The target is 5-carboxymethyl-2-hydroxymuconate isomerase from Rhodobacterales.

Target sequence: MPNVKLFIDQTQYGQVEQGVSALLPELRDLLCRTLSVGPGACQIAVMPVMGLPDQPPINVEMQLMPKDGRTPDMLRQAGMDLRACLHAATGLHVAVRISALDPASYIALK

Starting minibinder sequence: NSPQFDQSVRNIREYILELKRSGEAGTEHGKFAIELLFRVLPAQARAYGATAPAEARADLERVVRSS

The two are predicted to dock like this:
């Protein structure tokens, strides 16, 4: 159920897209191991965007359902690991934001 | 090695050194993080090309073990 979007500044996108693309299976494996889900439950997409030049060129948003065991410490560590891998691959500053979905109102038609 | 692969190796090296300086390299999380960083290496070799990827890996492994 984790939904991950990688927003990459369009001016940097061409330089890093091959490395990021090659890394996606490893990022999915990280999420599957950390969140105890199968690979079919993890969605990762990469999108070029226009952004301000003084902001992090890579922004990661992750949305997921709350569950027992998905503690704030565990999610923080998963976010730090995503950030480290993407920075290692790209050399670019990475920001990560993780939010829980509200089971009472969230609708997904897969 | 391609310049992009060499840059990735340098980035990985610096992150490992930071984990060691912070005292995190020996923790459960630090060991997991290092494992993930080593997975970046073959991904970058596939994307950009590397002539000596095994040597680069061996060098990084020495950094992990150094005191």
């Amino acid at each position: 159920m984790p939904n991950v979007k990688l927003f990459i500044d369009q001016t940097q996108y061409g330089q890093v897209e091959q490395g990021v693309s090659a890394l996606l299976p490893e990022l999915r494996d990280l999420l599957c191991r950390t969140l105890s889900v199968g690979p079919g439950a993890c969605q990762i997409a990469v999108m070029p965007v226009m952004g301000l030049p003084d902001q992090p060129p890579i922004n990661v948003e992750m949305q997921l359902m709350p569950k027992d065991g998905r503690t704030p410490d565990m999610l923080r560590q998963a976010g730090m690991d995503l950030r480290a891998c993407l920075h290692a691959a790209t050399g670019l500053h990475v920001a990560v934001r993780i939010s829980a979905l509200d089971p009472a109102s969230y609708i997904a038609l897969k | 090695n391609s310049p992009q692969f060499d840059q990735s190796v340098r980035n990985i090296r610096e992150y490992i050194l930071e984990l060691k300086r912070s005292g995190e390299a020996g923790t459960e999380h630090g060991k997991f993080a290092i494992e993930l960083l080593f997975r970046v290496l073959p991904a970058q070799a596939r994307a950009y090309g590397a002539t000596a990827p095994a040597e680069a890996r061996a060098d990084l492994e020495r950094v992990v073990r150094s005191s």

Every structure and effect on binding described here was a model's prediction, presumably a reasonable guess but never a measurement.

## Step 1: Ala43Leu

Ala43, on the binder's second helix, rested against the target's Ala22 and Leu23. Swapping it for leucine had a negative predicted effect, so the starting design remained the incumbent, the best so far. Leucine reached the target's Leu23 and Glu26, but binder Leu37 and Val40 lost contacts with target alanines. The extra bulk probably disturbed the fit between helices.

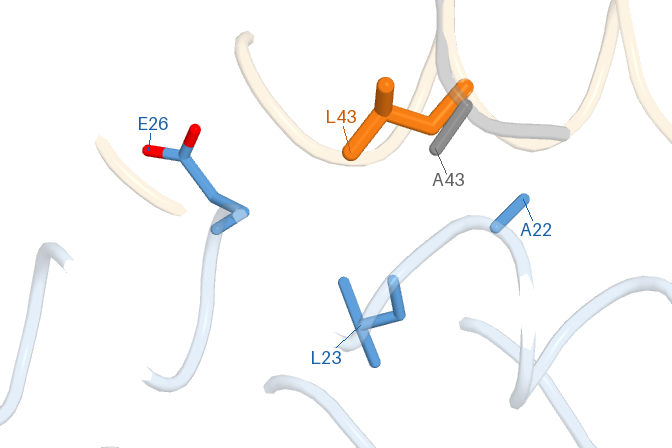
Ala43Leu beside Ala22, Leu23 and Glu26, with the old side chain gray, the new one orange and target residues blue. Only one of the repeated predictions is pictured each time, with dashes for its possible hydrogen bonds; the description keeps to bonds found in a majority of the models.

## Step 2: Glu35Thr and Ala43Met

Binder Glu35 formed a salt bridge with the target's Arg33, while Ala43 again offered only a methyl group. The predicted effect of replacing both was strongly negative. Thr35 found no steady partner, and Met43 lay against the target's Ala22 and Glu26. Both the lost charge pair and crowding at position 43 may have contributed.

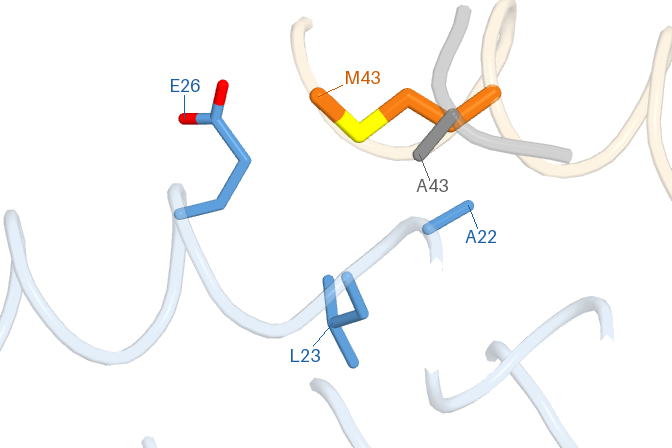
Ala43Met with the target's Ala22, Leu23 and Glu26.

## Step 3: Arg46Lys and Tyr48Trp

Binder Arg46 grazed the target's Ala22. Tyr48 lay against the target's Gln18 and Gly19 and hydrogen-bonded to the backbone of its Gln15 and Gly19. Together the swaps had a negative predicted effect. Lys46 made no lasting contact, and Trp48 kept the packing without the hydrogen bonds. The missing hydroxyl was a plausible cause, though neither swap was tried alone.

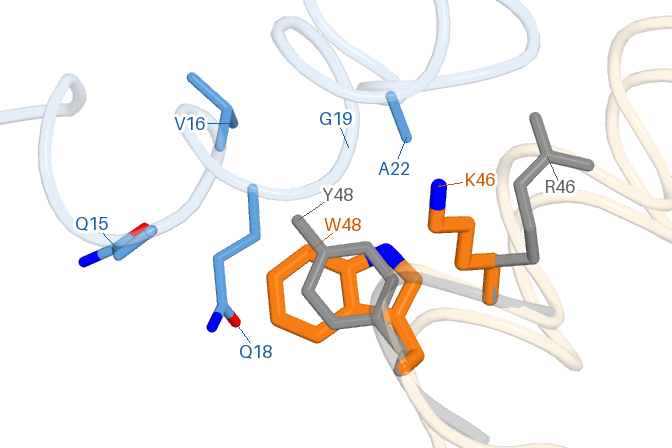
Tyr48Trp and Arg46Lys with the target's Gln15, Val16, Gln18, Gly19 and Ala22.

## Step 4: Ala33Ser

The binder's Ala33, on the second helix, only brushed the target's Asp81. With serine there, the predicted effect was positive, and this design became the incumbent. Ser33 hydrogen-bonded to Asp81, while binder Tyr15 gained packing and a hydrogen bond with the target's His87. A hydroxyl probably suited this spot because it gave the carboxylate a partner while adding little volume.

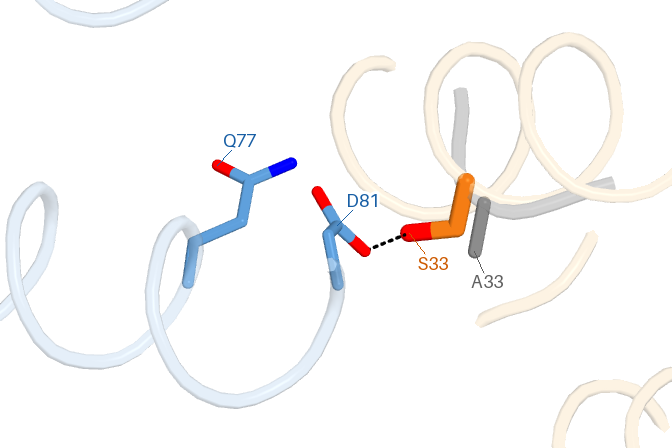
Ala33Ser with the target's Gln77 and Asp81.

## Step 5: His29Arg and Ser33Met

Binder His29 touched and hydrogen-bonded to the target's Gln77, and Ser33 held the target's Asp81. The predicted effect of this pair was negative. Arg29 formed a salt bridge with Asp81, but Met33 could only lean against that residue, and binder Tyr15 left the target's His87. Placing a bulky nonpolar group beside a carboxylate may have cost more than the bridge returned.

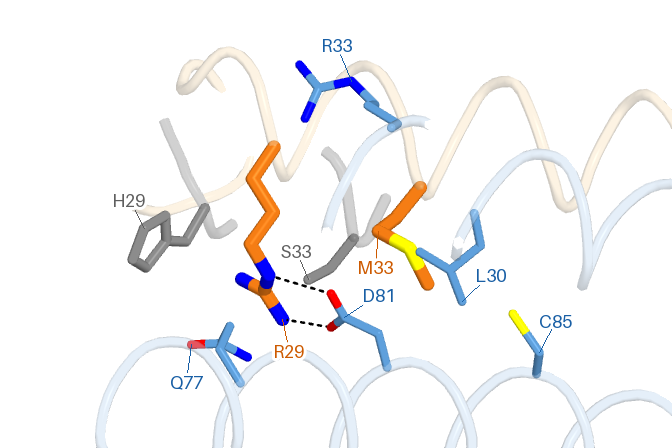
His29Arg and Ser33Met with the target's Leu30, Arg33, Gln77, Asp81 and Cys85.

## Step 6: Ser8Asn

On the binder's first helix, Ser8 hydrogen-bonded to the backbone of the target's Ala88. Asparagine produced a strongly negative predicted effect. It lost that bond and lay against the target's Ala89 instead. The larger amide may have fitted poorly so close to the end of the target helix.

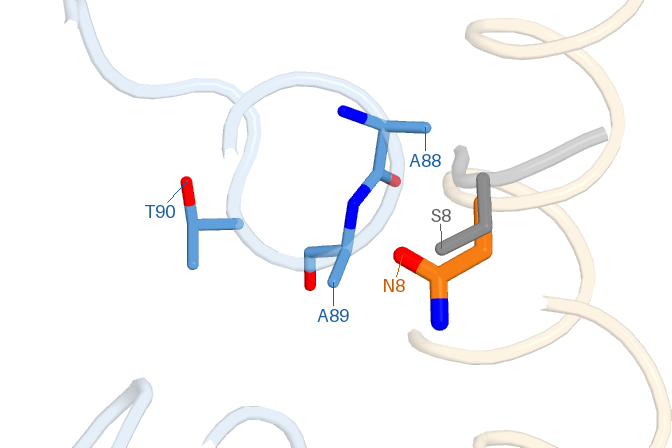
Ser8Asn with the target's Ala88, Ala89 and Thr90.

## Step 7: Gln44Trp

Binder Gln44 hydrogen-bonded to the backbone of the target's Gly19 and touched its Ala89. For tryptophan, the predicted effect was strongly negative. The ring kept a bond to Gly19 and spread over the target's Gly19, Ala88 and Ala89, but binder Ser33 and Tyr15 lost their bonds to the target's Asp81 and His87. A large, rigid ring probably gained local contact by shifting the rest of the binder.

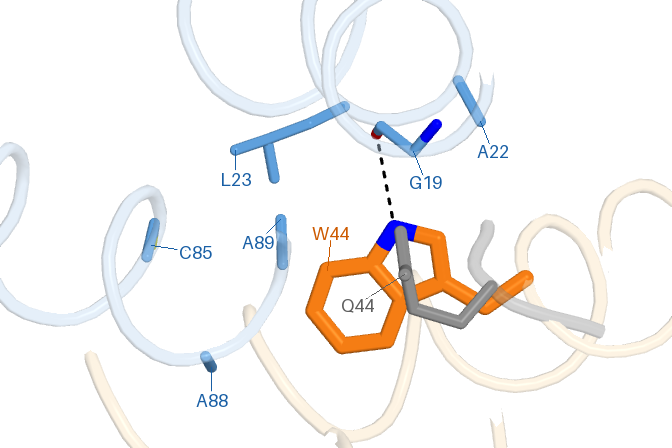
Gln44Trp with the target's Gly19, Ala22, Leu23, Cys85, Ala88 and Ala89.

## Step 8: Phe32Ala

Binder Phe32 lay against the target's Arg33. Trimming it to alanine was predicted to be about neutral, and the incumbent stayed. Ala32 made no steady contact, binder Glu35 lost its salt bridge, and Tyr15 left the target's His87. Binder Leu36 and Leu37 meanwhile reached the target's Cys85, which may have compensated.

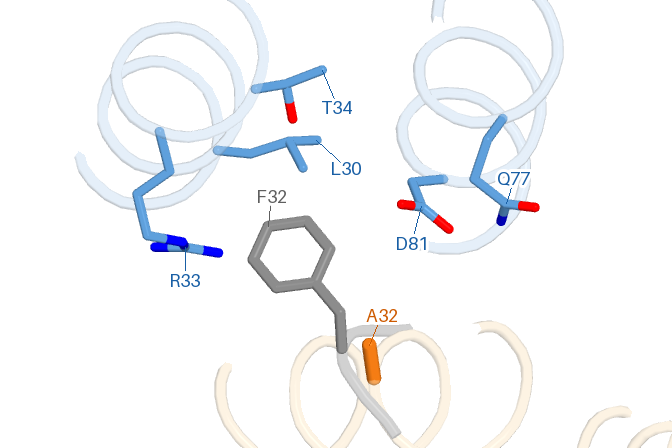
Phe32Ala with the target's Leu30, Arg33, Thr34, Gln77 and Asp81.

## Step 9: Ser8Thr and Ala47Leu

Binder Ser8 bonded to the backbone of the target's Ala88, and Ala47, late in the second helix, sat against the target's Gln18. Enlarging both had a negative predicted effect. Thr8 and Leu47 kept those contacts, but binder Tyr15 and Val40 lost the target's His87 and Ala88, respectively. Added bulk may have unsettled the fit, though the pair could not show which swap was responsible.

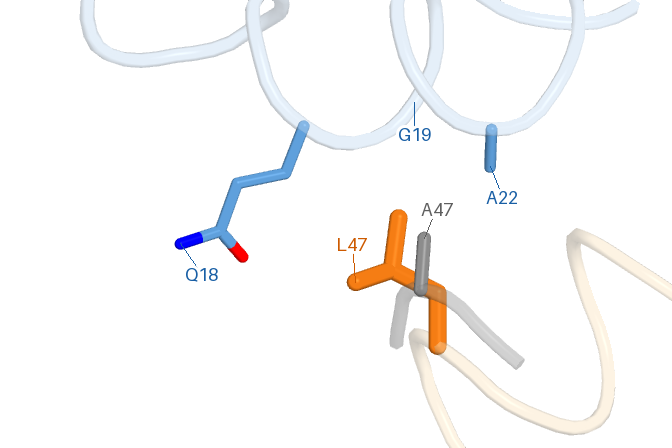
Ala47Leu with the target's Gln18, Gly19 and Ala22.

## Step 10: Ala47Leu

Here leucine alone replaced the binder's Ala47, opposite the target's Gln18. The predicted effect was strongly negative. No reliable bound arrangement emerged, so no new contacts could be assigned. The site seemed to favor a small side chain, although why leucine did less harm alongside Thr8 remained unexplained.

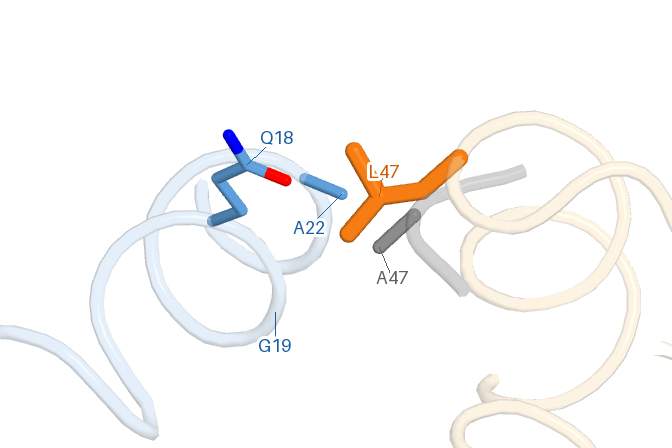
Ala47Leu with the target's Gln18, Gly19 and Ala22.

## Step 11: Ile12Asn

Ile12, on the binder's first helix, made only glancing contact with the target's Ala88. Its swap for asparagine had a strongly negative predicted effect, and the binder could not be placed with confidence. So light a contact hardly explained this. Isoleucine may have supported the binder's own hydrophobic core, where a polar amide would be costly.

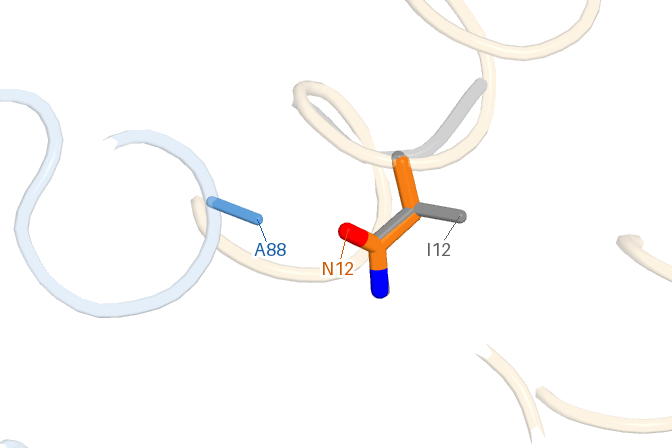
Ile12Asn, laid onto the earlier design's pose, with the target's Ala88.

## Step 12: His29Arg and Gln44Met

Binder His29 was bonded to the target's Gln77, and Gln44 spanned the target's Gly19 and Ala89. This pair had a positive predicted effect and became the incumbent. Arg29 lay against Gln77 and Met44 against Gly19 and Ala89, neither keeping its predecessor's hydrogen bond. Binder Ser33 gained a bond to Gln77 and Tyr48 one to the Ala89 backbone, while Tyr15 left the target's His87. Flexible methionine may have fitted where tryptophan could not, but the credit belonged to the pair.

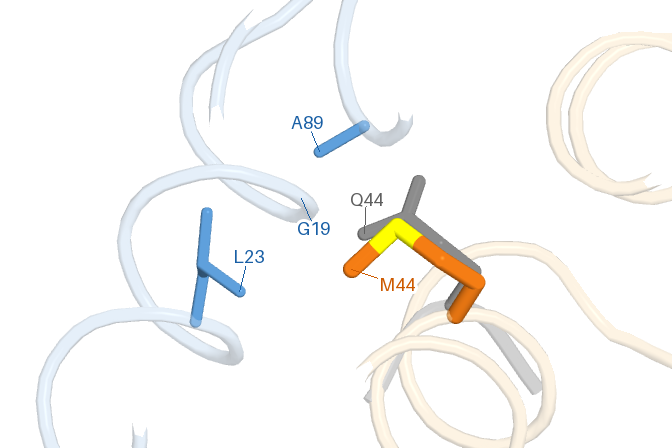
Gln44Met with the target's Gly19, Leu23 and Ala89.

## Step 13: Gln7Arg

Gln7, early in the binder's first helix, had no steady target partner. The predicted effect of arginine was negligible, and it was not kept. Arg7 touched the target's Thr90 and bonded to the backbone of its Ala89 and Thr90, while binder Asn11 lost its bond to the target's Ala88. These gains and losses may have cancelled.

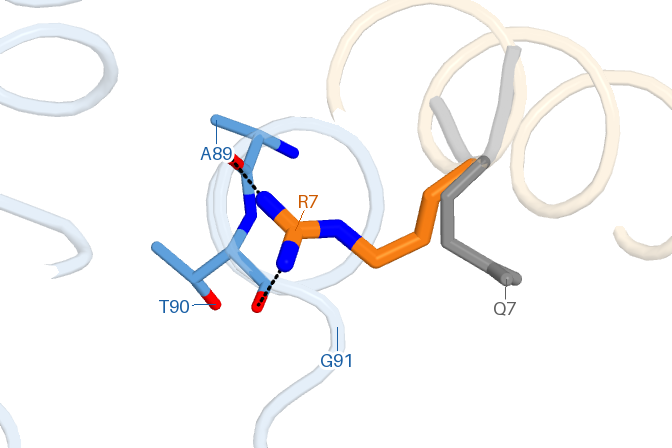
Gln7Arg with the target's Ala89, Thr90 and Gly91.

## Step 14: Asn11Thr

Binder Asn11 touched the target's His87 and Ala88 and hydrogen-bonded to their backbone. Threonine gave a positive predicted effect and joined the incumbent. It kept the packing without the hydrogen bonds, and binder Tyr15 regained its packing and bond with His87. The compact side chain probably let the first helix settle more closely, outweighing the bonds it surrendered.

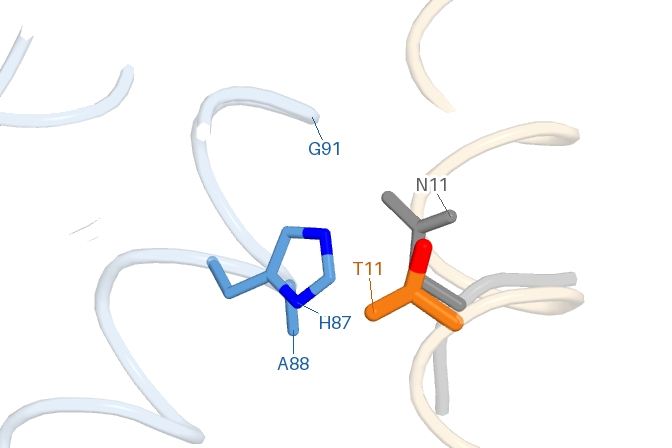
Asn11Thr with the target's His87, Ala88 and Gly91.

## Step 15: Ala47Gln

Binder Ala47 still rested on the target's Gln18. With glutamine, the predicted effect was negative. The contact persisted, and binder Val40 even gained the target's Ala88 and Ala89, so the contacts did not explain the result. Since both polar and nonpolar replacements had fared worse, size was the likelier problem.

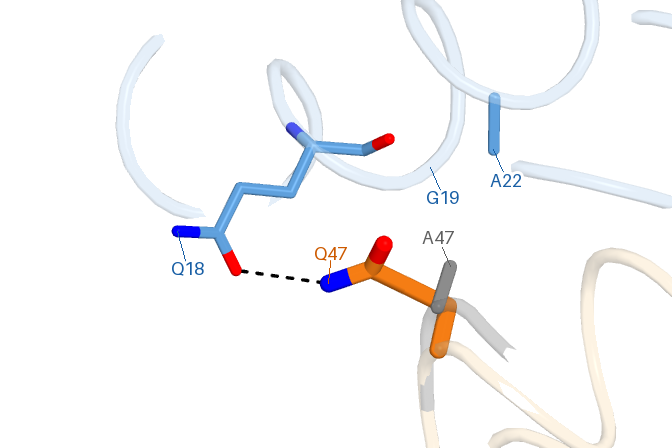
Ala47Gln with the target's Gln18, Gly19 and Ala22.

## Step 16: Ser8Ala

This swap removed the hydroxyl linking binder Ser8 to the backbone of the target's Ala88. The predicted effect was roughly neutral, and serine stayed. Ala8 just grazed Ala88, while binder Gln7 reached the target's Gly91. Set beside the asparagine result, this suggested that smallness mattered more here than the hydrogen bond.

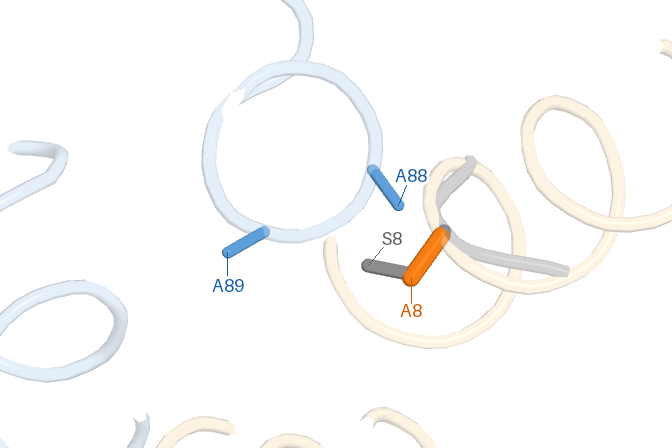
Ser8Ala with the target's Ala88 and Ala89.

## Step 17: Thr11Asn and Tyr15Arg

Binder Thr11 lay against the target's His87 and Ala88, while Tyr15 covered the target's Ala84 and His87 and bonded to the latter. Swapping both was predicted to be about neutral, leaving the incumbent in place. Asn11 recovered its backbone bonds, Arg15 touched only Ala84, and binder Val40 and Ala43 gained packing. Since threonine had beaten asparagine alone, arginine may have offset the reversal.

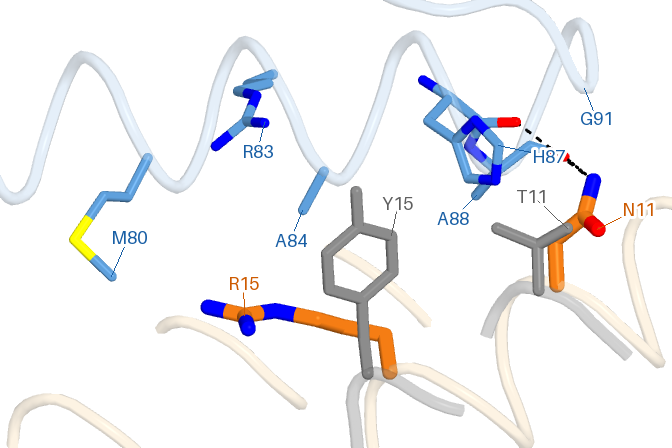
Thr11Asn and Tyr15Arg with the target's Met80, Arg83, Ala84, His87, Ala88 and Gly91.

## Step 18: Thr11Asn and Pro53Asp

Binder Thr11 touched the target's His87 and Ala88, whereas Pro53, on the third helix, had no steady target contact. The predicted effect of the pair was negative. Asn11 again bonded to the target backbone and Asp53 found no partner, while binder Tyr15 lost its bond to His87 and Ile12 left Ala88. This agreed with a preference for threonine, though Asp53 could also have contributed.

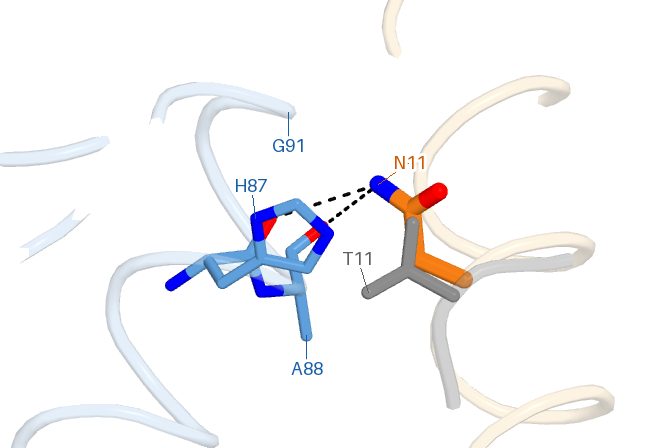
Thr11Asn with the target's His87, Ala88 and Gly91.

## The final design

The best design came from step 14 and carried Asn11Thr, His29Arg, Ala33Ser and Gln44Met. It was predicted to bind far better than the start, with a confidently modelled interface.

Final sequence: NSPQFDQSVRTIREYILELKRSGEAGTERGKFSIELLFRVLPAMARAYGATAPAEARADLERVVRSS

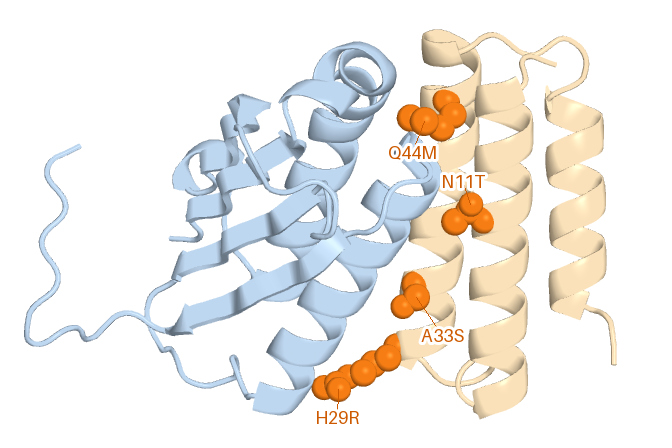
The final complex, with the target pale blue, the binder pale orange and the side chains that differ from the start as orange spheres.

## What the predictions favored

The binder's second helix carried most of the interface. Its Leu36, Leu37 and Val40, never swapped, covered the target's Leu23, Leu30, Ala84 and Cys85. Further along, the predictions favored alanine at 43 and 47, flexible methionine at 44 (tested only with Arg29), and tyrosine at 48, whose hydroxyl could reach target backbone.

Polar groups complemented this packing. Binder Ser33 bonded to the target's Gln77 and Asp81. In the final model, binder Arg29 paired with the target's Asp73, Glu35 with its Arg33, and Arg39 with its Glu26 and Asp29. Binder Phe32 appeared dispensable.

On the first helix, facing the target's His87 and Ala88, the predictions favored serine or alanine at 8, threonine at 11 and hydrophobic isoleucine at 12. They disfavored asparagine at 8 or 12, tryptophan at 44, and added bulk at 43 or 47. Extra contacts brought no predicted gain when they came at the expense of the overall fit.